# Shaping a nanobody against a Chloroflexota response regulator

The nanobody covered a helical surface of its target, a response regulator from Chloroflexota, where two phenylalanines, a leucine and a proline formed a hydrophobic patch bordered by aspartates and arginines. All structures and effects on binding described here were computed, not measured.

Target sequence: MAKILIAEDERDIRDLISFTLRFAGHDVVSASNGEEAFEKALVEIPDLILMDVRMPRMTGYEACKRMKSEESVKMIPVVFLSAKGQESEVHQGLDAGAVEYILKPFSPDQLTERVRVLLDQYRK

Starting nanobody: QLQLVESGGGLVQAGGSLRLSCTASGSVTVMGWFRQGPGKEREFVAYIFWDSPMIYYADSVKGRFTISRDNAKNTLYLQMNSLKSEDTAVYYCAAIDDDDNTAVVWGKGTRVTVSS

Residues are numbered sequentially along each chain, not by an antibody scheme.

## Round 1: Y56A, A95M

The binder's Tyr56 lay against target Leu16 and Pro108, while Ala95 only grazed target Phe19. Replacing both left predicted binding about the same, and the starting design was retained. The variant could not be placed reliably on the target, so its contacts were unknown.

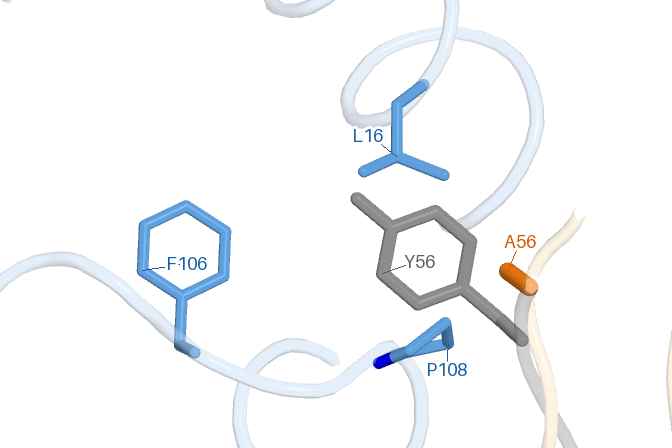
Y56A beside target Leu16, Phe106 and Pro108, with the old side chain gray, the new one orange and target residues blue. In every panel, a dashed line is a polar contact in that particular model; the text goes by what most predictions agree on, which may be fewer bonds.

## Round 2: F49Y, S52T, Y56D

Besides Tyr56, this round altered the binder's Phe49, which rested on target Asp12, Asp15 and Leu16, and Ser52, which brushed Asp12. The calculation disfavored the set. No dependable pose emerged, though a new carboxylate may have been unwelcome beside target Leu16 and Pro108.

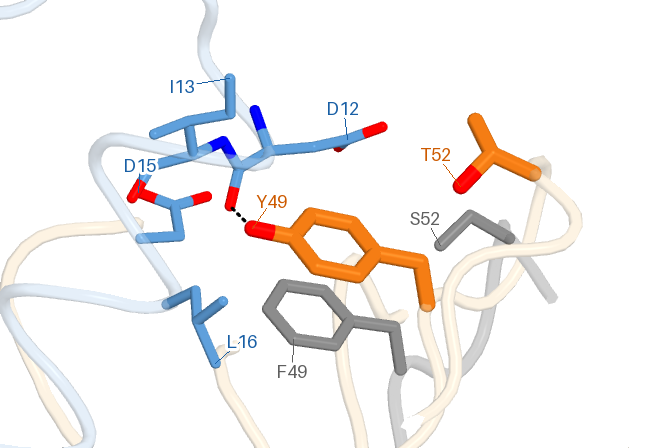
F49Y and S52T near target Asp12, Asp15 and Leu16.

## Round 3: Y47L, A94L

The binder's Tyr47 contacted target Leu16, Phe19 and Pro108 and hydrogen-bonded to Thr20; its Ala94 met target Phe23. With leucine at both positions, the design scored below the start. Its placement was uncertain, leaving a lost hydrogen bond or crowding near Phe23 as possible causes.

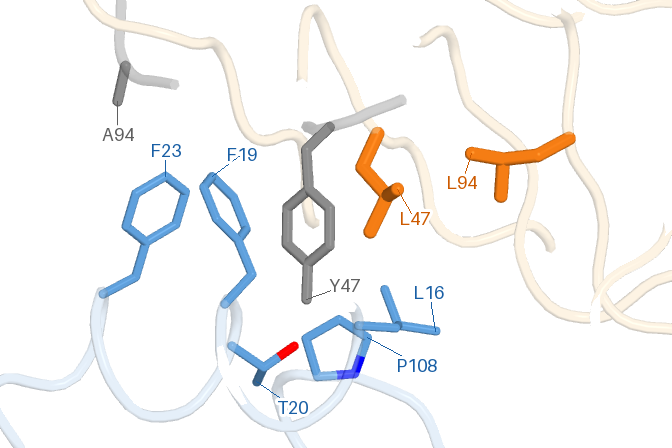
Y47L and A94L with target Leu16, Phe19, Thr20 and Phe23.

## Round 4: Y47N, F49Q

Polar amides replaced two binder rings that shared target Leu16. This was predicted to impair binding. The model settled on no clear arrangement, but amides would probably cover a hydrophobic patch poorly.

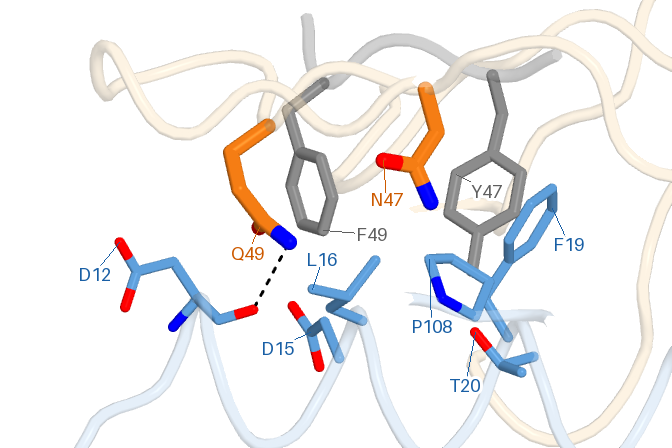
Y47N and F49Q facing target Asp15, Leu16, Phe19 and Thr20.

## Round 5: G32N, Y47H

The binder's Gly32, in slight contact with target Phe19, became asparagine, and Tyr47, the partner of target Thr20, became histidine. The pair came out behind in the prediction. Without a trustworthy pose, neither the added bulk nor the smaller, more polar ring could be singled out.

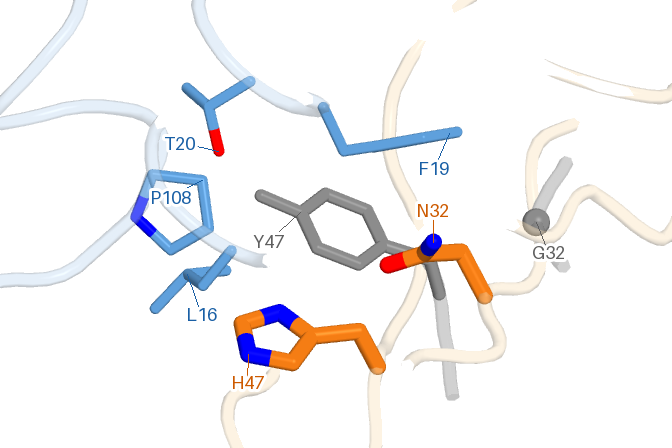
Y47H and G32N among target Leu16, Phe19, Thr20 and Pro108.

## Round 6: F49M, Y56R

Flexible side chains replaced the binder's Phe49 and Tyr56, both neighbors of target Leu16. The substitutions were predicted to diminish binding, so the start remained the best design so far. The geometry was unresolved; as in round 2, a charge at position 56 may have suited its nonpolar surroundings badly.

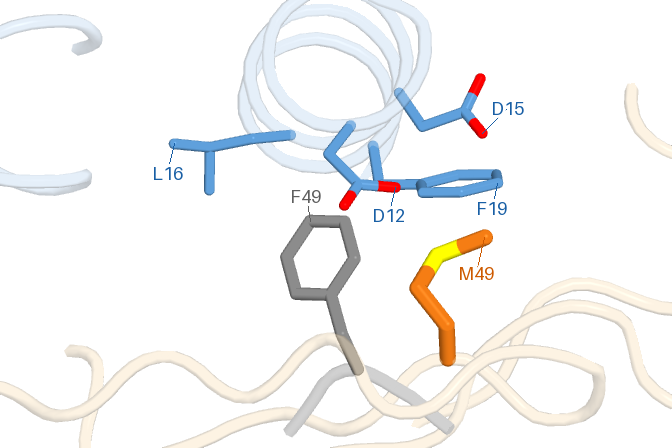
F49M alongside target Asp12, Asp15, Leu16 and Phe19.

## Round 7: D51R, S52N, M54R

In the binder, Asp51 had no stable target contact, Ser52 skimmed target Asp12, and Met54 leaned against that same aspartate. The calculation favored the trio, which was carried forward.

Arg54 formed a salt bridge with Asp12, while Asn52 touched it only lightly and Arg51 found no steady partner. Removing an acid and adding two bases plausibly complemented this acidic edge, although no single substitution was isolated.

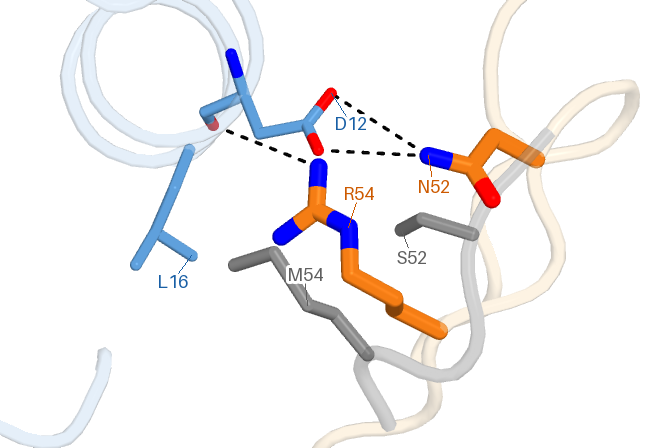
M54R and S52N near target Asp12 and Leu16.

## Round 8: T29V, N101E

The binder's Thr29 sat against target Phe19, and its Asn101 made a backbone hydrogen bond to target Arg22. The variant scored above the best design so far, and both substitutions were kept.

Both contacts persisted. Valine may have offered Phe19 a more hydrophobic neighbor, or glutamate may have benefited from the positive charge of Arg22.

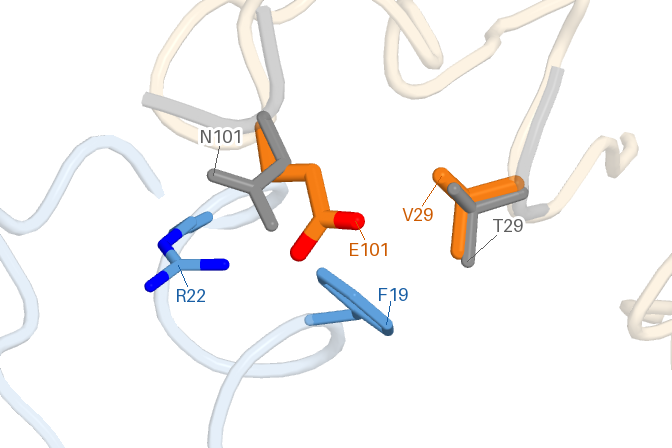
N101E and T29V with target Phe19 and Arg22.

## Round 9: R54L, Y56F, I96L

On the binder, Arg54 paired with target Asp12, Tyr56 touched target Leu16, and Ile96 spanned target Phe19 and Phe23. Changing all three was predicted to impair binding severely, and none was kept.

Leu54 lost hold of the target, and Leu96 retained only Phe19, although Phe56 reached both Leu16 and Pro108. Elsewhere, binder Val29 shifted from target Phe19 to Asp15. The missing salt bridge and thinner coverage of Phe23 were likely contributors.

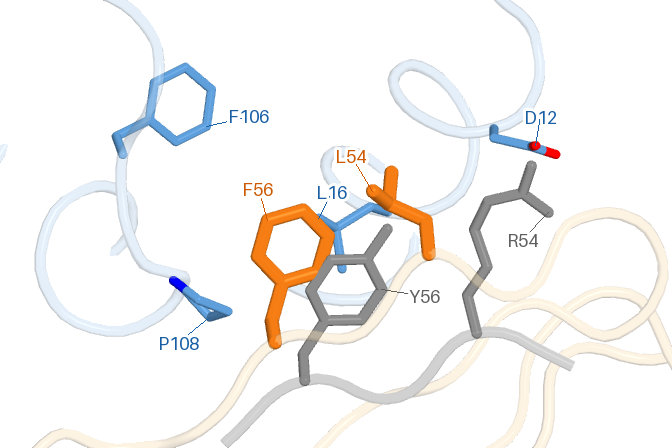
Y56F and R54L beside target Asp12, Leu16 and Pro108.

## Round 10: Y47I, F49I, A95M

By now the binder's Tyr47 contacted target Leu16, Thr20, Phe23 and Pro108, its Phe49 met target Asp15 and Phe19, and its Ala95 grazed Phe23. The prediction was essentially unchanged, and the substitutions were not adopted.

Ile47 kept only Phe23 and Ile49 only Phe19. New contacts, including a backbone hydrogen bond between binder Phe44 and target Asp109, may have compensated. The hydrogen bond to Thr20 thus appeared dispensable in this setting.

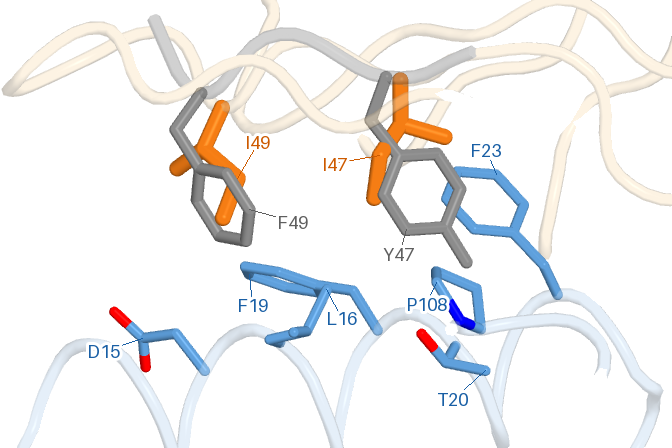
Y47I and F49I facing target Leu16, Phe19, Thr20 and Phe23.

## Round 11: P53G, D99R

Neither Pro53 nor Asp99 of the binder touched the target consistently. Their replacement was predicted to boost binding and was carried forward.

The new residues made no steady contacts either, but binder Arg51 gained contact with target Arg11 and a salt bridge to Asp12. Glycine may have let the loop adjust, or the added positive charge may have helped from a distance.

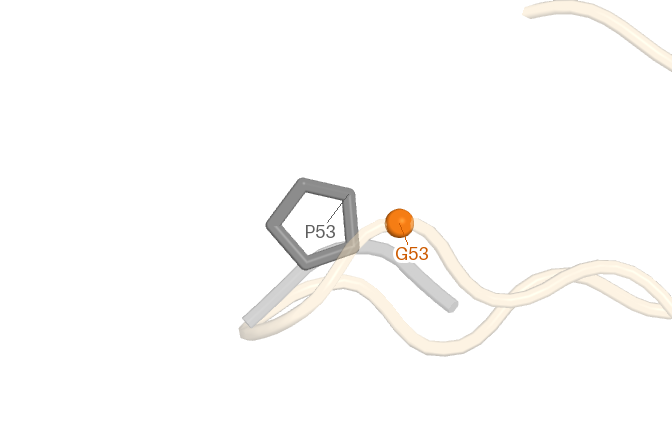
P53G, with no target residue near enough to be drawn.

## Round 12: V30L, Y47D

The binder's Val30 nestled against target Phe19 and Phe23, while Tyr47 covered target Leu16, Phe23 and Pro108 and bonded to Thr20. This variant scored far below the best design so far and was dropped. It had no reliable pose. Burying a carboxylate on the hydrophobic patch was a likely penalty, though the larger Leu30 could also have contributed.

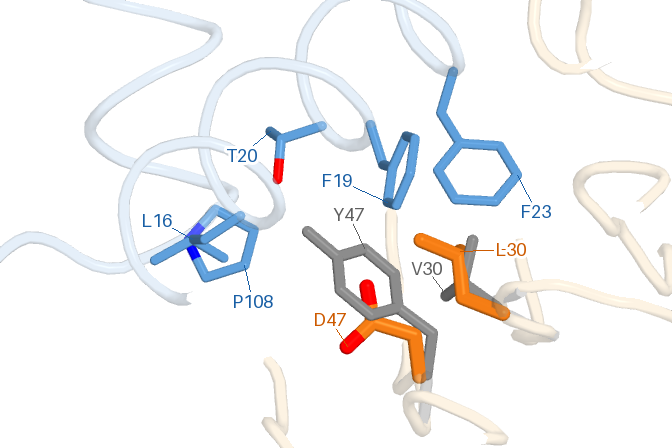
Y47D and V30L laid onto the earlier design's pose, near target Phe19, Thr20 and Phe23.

## Round 13: V28T, W50T, T102S

The binder's Val28 and Trp50 lacked lasting target contacts, and Thr102 just reached target Arg22. The variant came out roughly level in the prediction and was set aside. The new residues stayed equally peripheral, which probably explained the indifference, although binder Tyr47 lost contact with target Leu16.

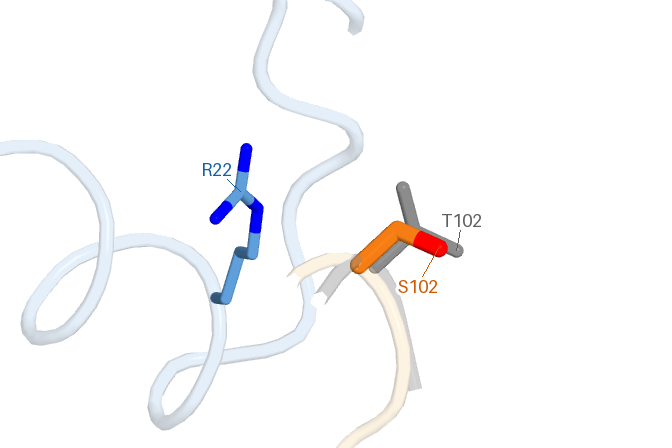
T102S beside target Arg22.

## Round 14: F49W, R51V, T102Q

The binder's Phe49 lay across target Asp15, Leu16 and Phe19. Its Arg51 touched target Arg11 and formed salt bridges with Asp12 and Asp15, and its Thr102 brushed target Arg22. The calculation strongly disfavored these substitutions, which were discarded.

Trp49 kept the same partners and Gln102 made only glancing contacts, but Val51 disengaged, and binder Asn52 lost its hydrogen bond to Asp12. Weaker pairing with the acidic edge seemed the likeliest cause.

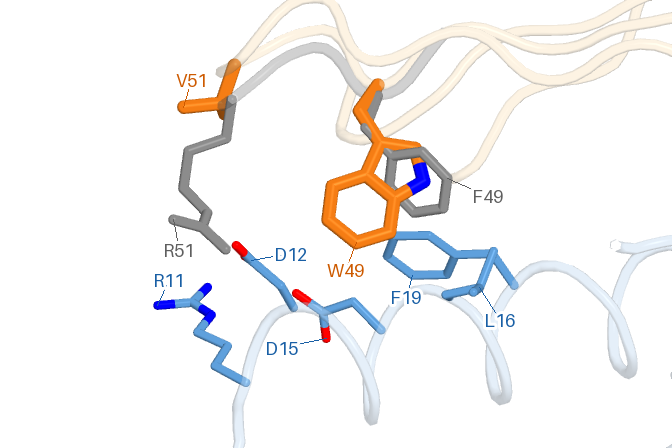
F49W and R51V among target Arg11, Asp12, Asp15, Leu16 and Phe19.

## Round 15: E101P, T102S

The binder's Glu101 rested on target Phe19 and made a backbone hydrogen bond to target Arg22, which Thr102 touched lightly. The pair came out behind in the prediction and was not kept.

Pro101 lost the hydrogen bond and merely skimmed both residues, while Ser102 still grazed Arg22. Because T102S had been tolerated in round 13, suspicion fell on proline, which restricts the backbone and lacks an amide hydrogen.

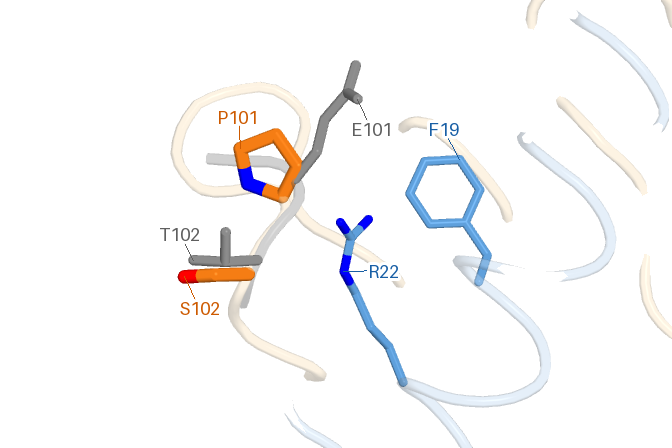
E101P and T102S with target Phe19 and Arg22.

## Round 16: W50T, A103N

The binder's Trp50 and Ala103 had no consistent partners on the target. Substituting them was predicted to improve binding, and both changes were kept.

Neither new residue engaged the target steadily. Binder Trp106 gained contact with target Phe23, while Arg51 lost its packing against target Arg11 and its salt bridge to Asp12. These shifts did not clearly explain the gain.

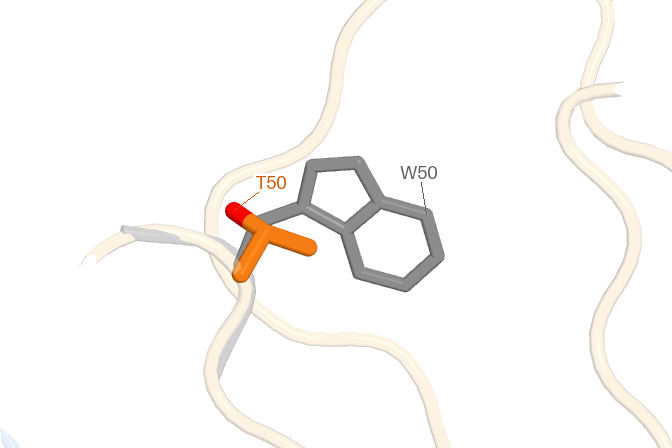
W50T, with no target residue close enough to show.

## What this target wants from a binder

The design from round 16 was the best overall, scoring far above the start with a confidently predicted interface. It carried T29V, W50T, D51R, S52N, P53G, M54R, D99R, N101E and A103N.

Final nanobody: QLQLVESGGGLVQAGGSLRLSCTASGSVVVMGWFRQGPGKEREFVAYIFTRNGRIYYADSVKGRFTISRDNAKNTLYLQMNSLKSEDTAVYYCAAIDDRDETNVVWGKGTRVTVSS

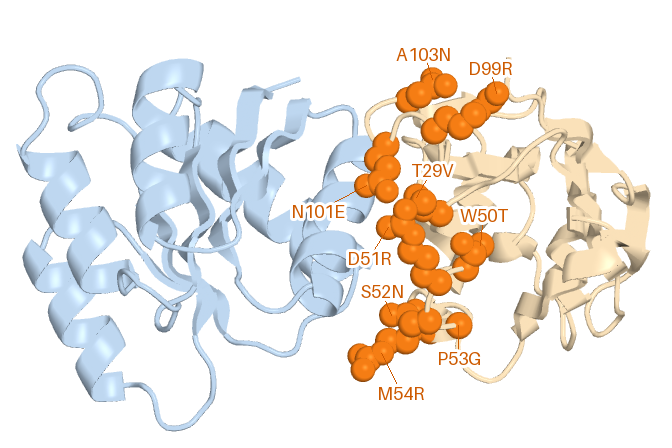
The final complex, with the target pale blue, the binder pale orange and side chains that differ from the start as orange spheres.

The predictions favored hydrophobic cover for the central patch. Binder Val29, Val30, Phe34, Ala94, Ile96, Val104 and Trp106 gathered around target Phe19 and Phe23, while the binder's aromatic Phe44, Tyr47, Phe49 and Tyr56 together covered target Leu16 and Pro108.

At the rim, they favored polar complementarity: arginines at binder positions 51 and 54 and asparagine at 52 near target Asp12, and a backbone at position 101 able to hydrogen-bond to target Arg22. Positions without direct contacts also mattered.

The calculation disfavored sets that placed charge at binder position 47 or 56, removed Arg51 or Arg54, or put proline at 101. No set replacing Tyr47 or Phe49 came out ahead, although one with isoleucine at both held level. Since every round combined substitutions, these preferences for individual positions remain inferences.